# Nanobody substitutions against nucleoid-associated protein JoomaDRAFT_3351

The target was the nucleoid-associated protein JoomaDRAFT_3351 from Galbibacter.

Target sequence: MFGDLMGMMGKLKETQQKIEETKKRLDTITVSEESADKLLSITMTANRELKSLEINDELLQDKEQLEDYLVLHINKAIEQATKINEAELGAVAKEGMPNIPGMDMFK

Starting nanobody (numbered sequentially, without an antibody numbering scheme): QVQLVESGGGLVQAGDSLTLSCAASGRTFSIQTMGWFRQHPGKEREFVASIFRIADIEYYADSVKGRFTISRDDVKNMVYLQMNSLKPEDTAVYYCAAITEGVLSTKESNYDYWGQGTQVTVSS

A model of the two together, with the target as the first chain:
Amino acid sequence: MFGDLMGMMGKLKETQQKIEETKKRLDTITVSEESADKLLSITMTANRELKSLEINDELLQDKEQLEDYLVLHINKAIEQATKINEAELGAVAKEGMPNIPGMDMFK
Amino acid sequence: QVQLVESGGGLVQAGDSLTLSCAASGRTFSIQTMGWFRQHPGKEREFVASIFRIADIEYYADSVKGRFTISRDDVKNMVYLQMNSLKPEDTAVYYCAAITEGVLSTKESNYDYWGQGTQVTVSS
Repeated sequence: MFGDLMGMMGKLKETQQKIEETKKRLDTITVSEESADKLLSITMTANRELKSLEINDELLQDKEQLEDYLVLHINKAIEQATKINEAELGAVAKEGMPNIPGMDMFK
Repeated sequence: QVQLVESGGGLVQAGDSLTLSCAASGRTFSIQTMGWFRQHPGKEREFVASIFRIADIEYYADSVKGRFTISRDDVKNMVYLQMNSLKPEDTAVYYCAAITEGVLSTKESNYDYWGQGTQVTVSS
């Protein structure tokens, strides 16, 4: 009993360390979102840190169009980054769930 | 270093389904993202769908979402595009493309490798 608890605590600590390592690795994975007409390009990390915007001069001629493009494409980039972020962190967290006798009772 | 070959294009009727295939060869272990682009007559290539190796994360252009499905088979080094409920507006040359960097992208210029393209024609 006591030795089983110590083993489970070790597994949880290992999982926590893997989560922190994964968060750091997610800073090196990027998402690039470009509008269909190629007038706007956005790059951000899988932690949703915006890295760059590339705006074609044609968009600068119409402020309302530029604003609409920014809202649309930044949100699409966030969606893509979030998919990667949740998949990577979720997989690591789920892998570290110990099989504790009686755990099913808490579901 | 990576070669991509599309197949499965052809002439179909509106409402039909069609499956495109993309065979990858060469240094396929380095591929992180596979994507499909299409080029309508007289237009620039546009993004259709992508699949990221990690967790098979899929992303679709709004114009095809709900009708098209991207999938892959790592054992065969294949990527597929299942196209359902085809419309005349889907008529284009379809290209398979790949990224070897850790980038999920709808941006054409991020794709390192390209296939030759396969024609899809949807008649009304």

All structures were computed, as was every verdict on whether a substitution strengthened, weakened or maintained binding; nothing was measured.

## 1. Ile57Leu

In the starting nanobody, which served as the first reference, CDR2 residue Ile57 rested against Lys83, Ile84 and Ala87 on a target helix. Replacing it with leucine reduced predicted binding, and the reference was kept. Leu57 still met Lys83 and Ile84 but no longer Ala87. Leucine is the same size as isoleucine but branches farther from the backbone, so shape probably mattered here.

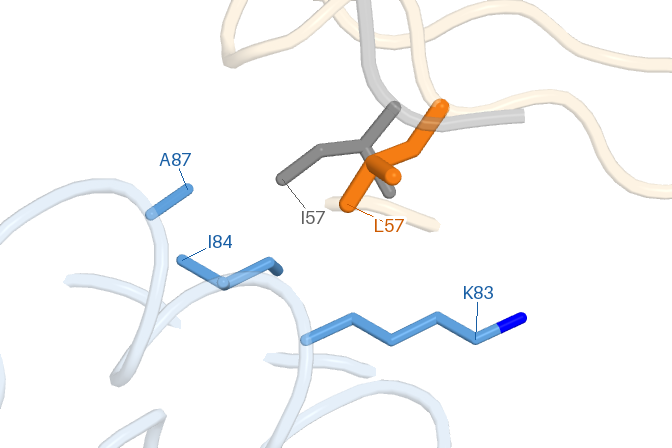
Ile57Leu beside target Lys83, Ile84 and Ala87, with the old side chain in gray, the new one in orange and target residues in blue. In every panel, a dashed line is a polar contact in that particular model; the text counts only contacts that most of the models share.

## 2. Lys107Tyr

Lys107 in CDR3 lay against target Glu34 and Ser41, hydrogen-bonded to Ser41 and formed a salt bridge with Glu54. The tyrosine design was far inferior by the score and was dropped. It could not be placed on the target with confidence. A rigid, neutral ring was probably a poor substitute for a flexible, positive side chain among these acidic residues.

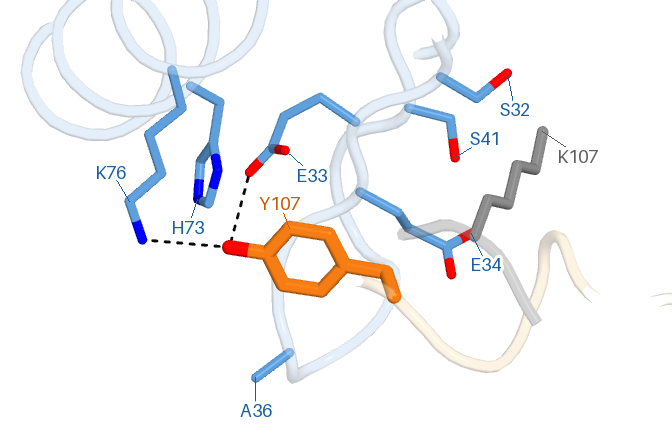
Lys107Tyr with nearby target residues, including Ser32, Glu33, Glu34 and Ser41.

## 3. Ile57Gln

Glutamine was substituted for Ile57, the binder's contact with target Lys83, Ile84 and Ala87. This design was predicted to bind more weakly than the reference and was set aside. Gln57 kept only Lys83. Elsewhere, binder Tyr59 gained a hydrogen bond to target Glu33, while binder Lys107 stopped packing against Ser41. A polar amide likely suited this largely nonpolar patch less well than a compact hydrocarbon.

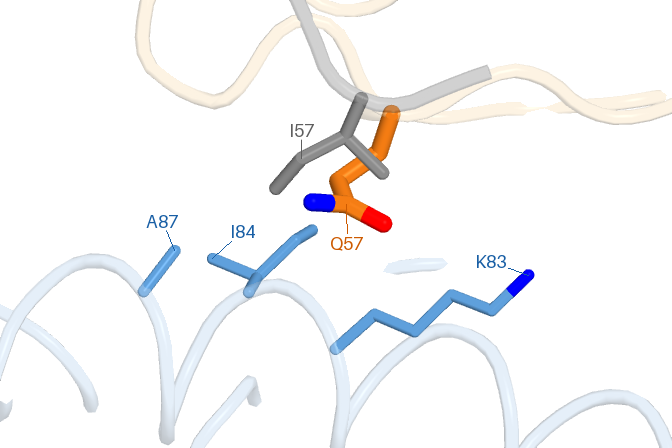
Ile57Gln next to target Lys83, Ile84 and Ala87.

## 4. Leu104Trp

Leu104 in CDR3 paired its backbone with Thr30 and Ser32 on a target strand, and its side chain met Ile84 on the helix. With tryptophan here, predicted binding was improved, and the design became the reference.

Trp104 preserved the backbone hydrogen bonds and the Ile84 contact while also reaching Val31 and Gln80. The larger ring probably filled the space between strand and helix more completely. Other binder residues adjusted too: Glu44 went from packing against target Lys38 to a salt bridge with it, Ile54 reached Ala87, Tyr59 hydrogen-bonded to Glu33, and Asn110 lost its hydrogen bond to Ser32.

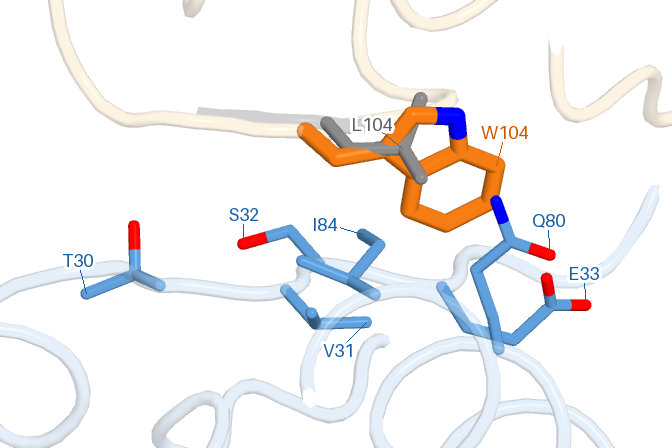
Leu104Trp among target Thr30, Val31, Ser32, Glu33, Gln80 and Ile84.

## 5. Gly102Asp

Gly102 in CDR3 held the target only through a backbone hydrogen bond with Thr30. The aspartate design was superior by the score and took over as the reference, carrying Trp104 with it. Asp102 kept that bond, packed against target Ile29 and formed a salt bridge with Arg25. The gain plausibly came from adding a complementary charge and some contact surface without disturbing the backbone pairing.

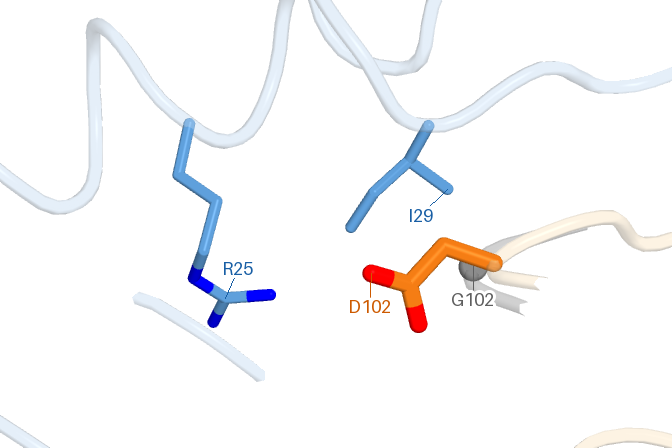
Gly102Asp with target Arg25 and Ile29.

## 6. Ala55Gly

Ala55 in CDR2 only grazed target Ala87. Changed to glycine, it gave a design predicted to bind more tightly, and Gly55 joined Asp102 and Trp104 in the reference. The contact with Ala87 remained marginal, so the contacts did not explain the gain. Glycine permits backbone angles that strain other residues, and it may have let the loop settle more comfortably.

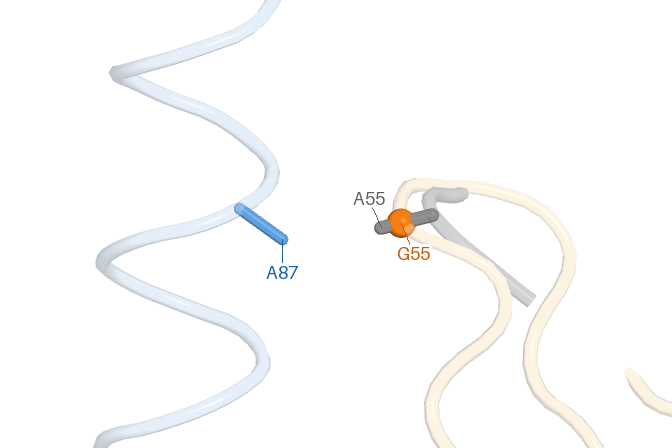
Ala55Gly near target Ala87.

## 7. Ile57Asn

In the updated reference, binder Ile57 leaned on target Lys83 and Ile84. Asparagine in its place reduced predicted binding and was not retained. Asn57 made only glancing contact with Gln80, Lys83, Ile84 and Ala87. As with glutamine, a polar side chain seemed unable to replace snug hydrophobic packing on the helix.

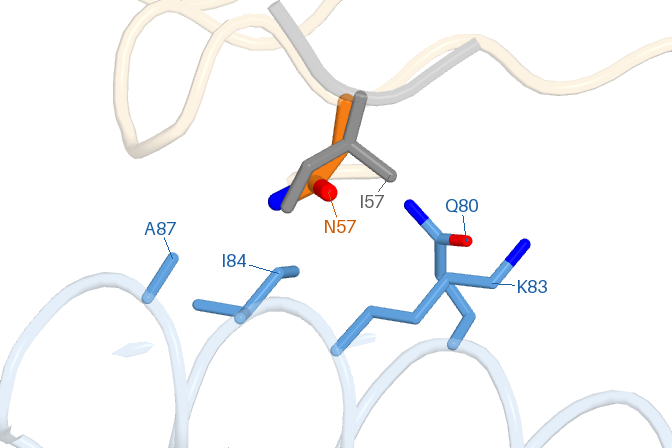
Ile57Asn facing target Gln80, Lys83, Ile84 and Ala87.

## 8. Thr106Tyr

Thr106 continued the backbone pairing of CDR3 with target Ser32 and also hydrogen-bonded to the backbone of Glu34. Substituting tyrosine gave a design predicted to bind much more weakly, so threonine stayed. No reliable binding arrangement emerged. Threonine is small and favors extended backbones, and a bulky ring probably could not fit so close to the target strand.

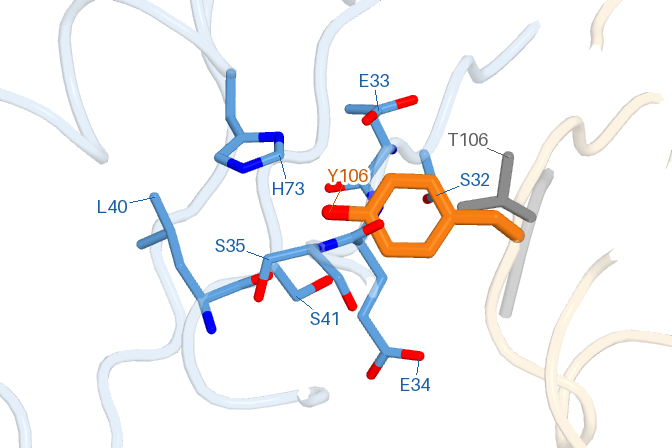
Thr106Tyr, laid onto the reference pose, with target residues including Ser32, Glu33, Glu34 and Ser41.

## 9. Ser105Asp

Ser105 sat between binder Trp104 and Thr106 and just brushed target Ser32. Predicted binding was greatly reduced with aspartate, and the substitution was discarded. The modelled complex was too uncertain to yield contacts. Serine's faint contact offered little explanation, but a larger, charged group may have disrupted the strand pairing on either side.

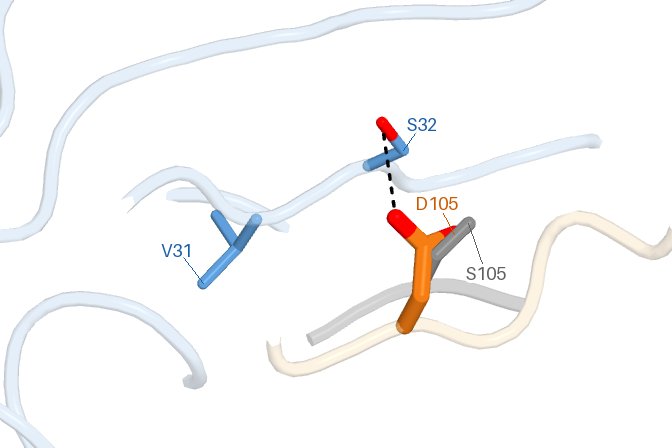
Ser105Asp beside target Val31 and Ser32.

## 10. Ser105Arg

The same binder serine, with its light touch on target Ser32, was changed to arginine. By the score this design was far inferior, and the reference stood. Again there was no dependable pose. Since both charges fared badly, the likely problem was limited room or a poor tolerance for charge of either sign.

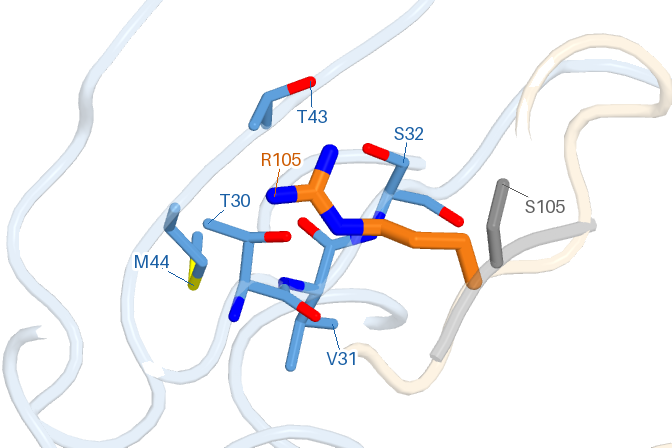
Ser105Arg, laid onto the reference pose, with target Thr30, Val31, Ser32, Thr43 and Met44.

## 11. Ser105Gly

Glycine removed the side chain of binder Ser105, which lay at the edge of contact with target Ser32. The design was predicted to bind more weakly and was not adopted.

Gly105 skimmed Ser32 and Gln80, and the wider interface shifted. The binder lost the salt bridges from Glu44 to Lys38 and from Asp102 to Arg25, along with the hydrogen bond from Tyr59 to Glu33. In exchange, Glu44 packed against Lys38, Trp104 reached Lys83, and Glu58 made a backbone hydrogen bond to Lys83. Serine may have been small enough to fit while holding CDR3 steadier than glycine could.

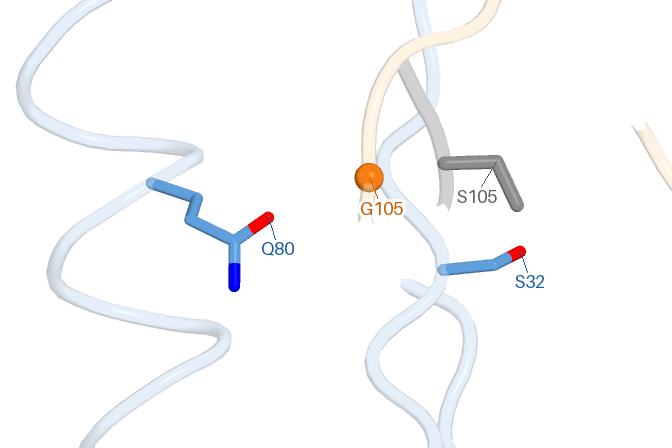
Ser105Gly with target Ser32 and Gln80.

## 12. Ile57Val

Binder Ile57, lying against target Lys83 and Ile84, was shortened to valine. Predicted binding was essentially unchanged, and the reference kept isoleucine. Val57 packed only against Lys83, so the Ile84 contact was apparently dispensable. Valine shares isoleucine's nonpolar character and its branch at the beta carbon, a combination that leucine, glutamine and asparagine lack.

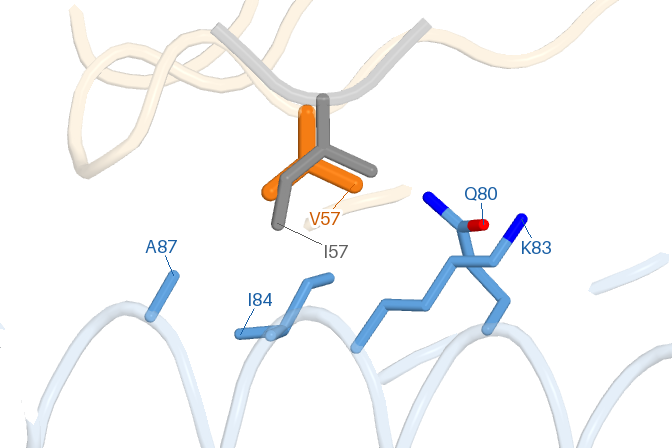
Ile57Val alongside target Gln80, Lys83, Ile84 and Ala87.

## 13. Ile57Trp

Tryptophan put a large ring where binder Ile57 had met target Lys83 and Ile84. The design was predicted to bind far more weakly and was rejected. Trp57 contacted Lys83 and Ala87 but not Ile84, and binder Asp102 lost its salt bridge with Arg25. That change in a different loop suggested that the extra bulk had nudged the nanobody out of position.

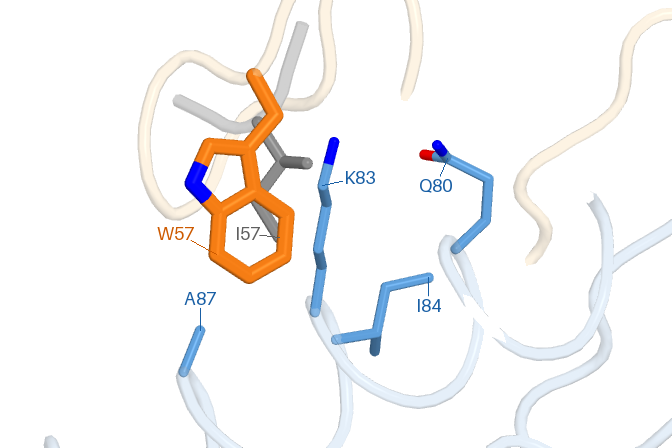
Ile57Trp with target Gln80, Lys83, Ile84 and Ala87.

## 14. Tyr59His

Tyr59 in CDR2 linked the target's strand and helix, hydrogen-bonding to Glu33 and packing against Gln80. Histidine sharply reduced predicted binding, so tyrosine remained. His59 hydrogen-bonded to Gln80 but lost the Glu33 bond and the packing, and binder Trp104 no longer packed against Ser32. The smaller ring was probably too short to span the site.

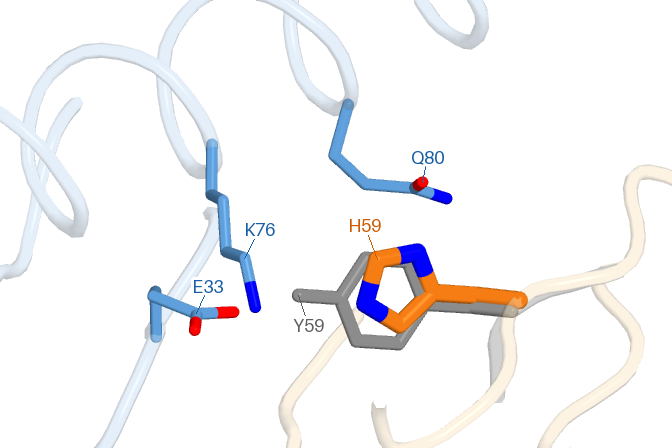
Tyr59His with target Glu33, Lys76 and Gln80.

## 15. Ile54Leu

Ile54 in CDR2 lay on Ala87 and Glu88, farther along the target helix. The leucine design was about level with the reference by the score and was not carried forward. Leu54 retained those contacts and extended to Ala91. This site seemed to accept either branching pattern, and the added contact brought no clear benefit.

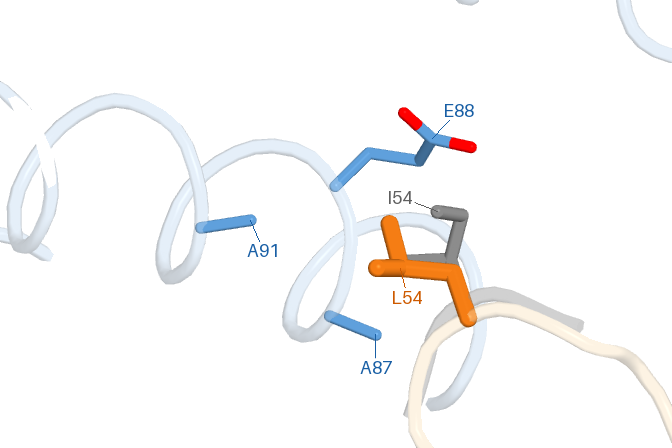
Ile54Leu against target Ala87, Glu88 and Ala91.

## 16. Tyr59Glu

Glutamate replaced binder Tyr59, whose ring met target Gln80 and whose hydroxyl bonded to Glu33. The result was far inferior by the score, leaving the reference in place. Glu59 formed a salt bridge with Lys83 but gave up tyrosine's contacts, and binder Trp104 and Lys107 both stopped packing against Ser32. The new charge pair apparently could not make up for the missing ring and hydroxyl, and Glu33 may have repelled the carboxylate.

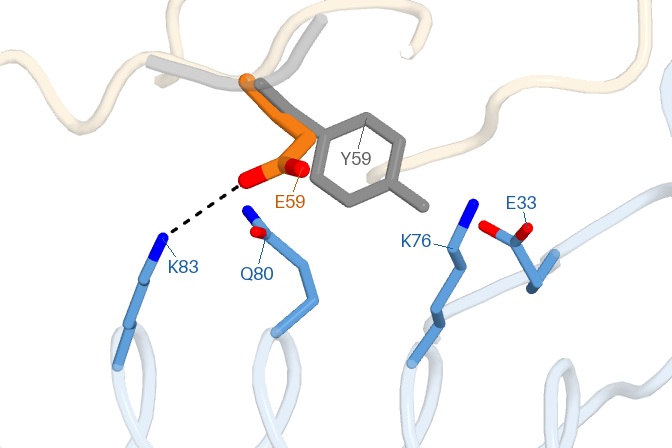
Tyr59Glu among target Glu33, Lys76, Gln80 and Lys83.

## 17. Gly55Ile

Binder Gly55, barely within reach of target Ala87, was changed to isoleucine. Predicted binding was greatly reduced, and glycine was kept. Ile55 found no consistent partner on the target, and the salt bridge from binder Asp102 to Arg25 disappeared. The order of glycine, then alanine, then isoleucine suggested that this position mainly shaped CDR2, where a branched side chain would restrict the backbone.

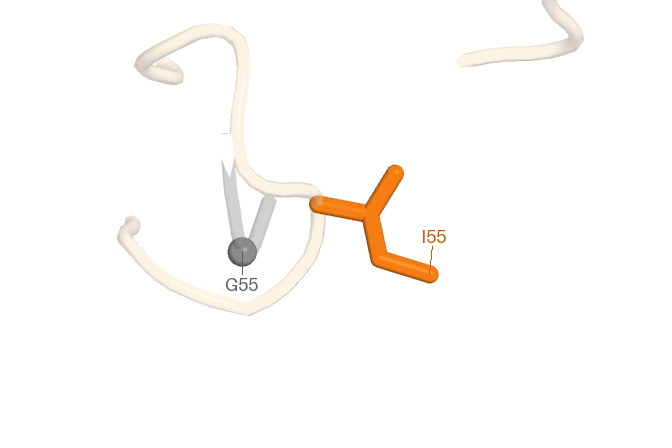
Gly55Ile, with the old binder laid onto the new pose and no target residue close enough to be drawn.

## The resulting design

The best design overall was design 6, which combined Ala55Gly, Gly102Asp and Leu104Trp. It was predicted to bind far more tightly than the starting nanobody, and its interface was modelled with confidence.

Final sequence: QVQLVESGGGLVQAGDSLTLSCAASGRTFSIQTMGWFRQHPGKEREFVASIFRIGDIEYYADSVKGRFTISRDDVKNMVYLQMNSLKPEDTAVYYCAAITEDVWSTKESNYDYWGQGTQVTVSS

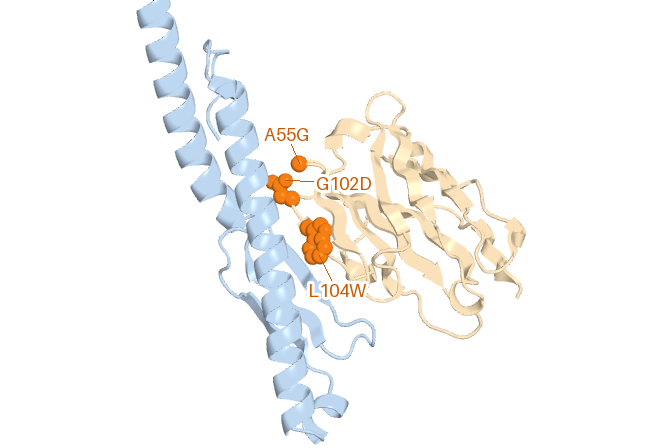
The whole final complex, with the target in pale blue, the binder in pale orange and the side chains that differ from the start as orange spheres.

## What the predictions favored

The predictions favored a CDR3 that paired with the target strand at Thr30 and Ser32 through the backbones of binder positions 102, 104 and 106. Position 102 did better with an aspartate facing target Arg25, and position 104 with a large aromatic ring between Val31 and Ile84. Small, polar Ser105 and Thr106 and positive Lys107, paired with target Glu54, were best left alone. Charge at 105 and tyrosine at 106 or 107 cost the design a trustworthy pose, and glycine at 105 was also unfavorable.

Along the target helix, the predictions favored compact hydrophobic side chains in CDR2: isoleucine or leucine at 54, and beta-branched isoleucine or valine at 57. Leucine, polar amides and especially tryptophan were poorer choices at 57. Position 55 did best as glycine and badly as isoleucine. Position 59 called for tyrosine, which reached both Glu33 and Gln80 where histidine and glutamate did not.

The modelled interface also included binder Phe52 against target Ile84, Asp62 paired with Lys76, and Glu44, Arg45 and Glu108 around Lys38. These positions were never varied, so their side-chain preferences remained untested.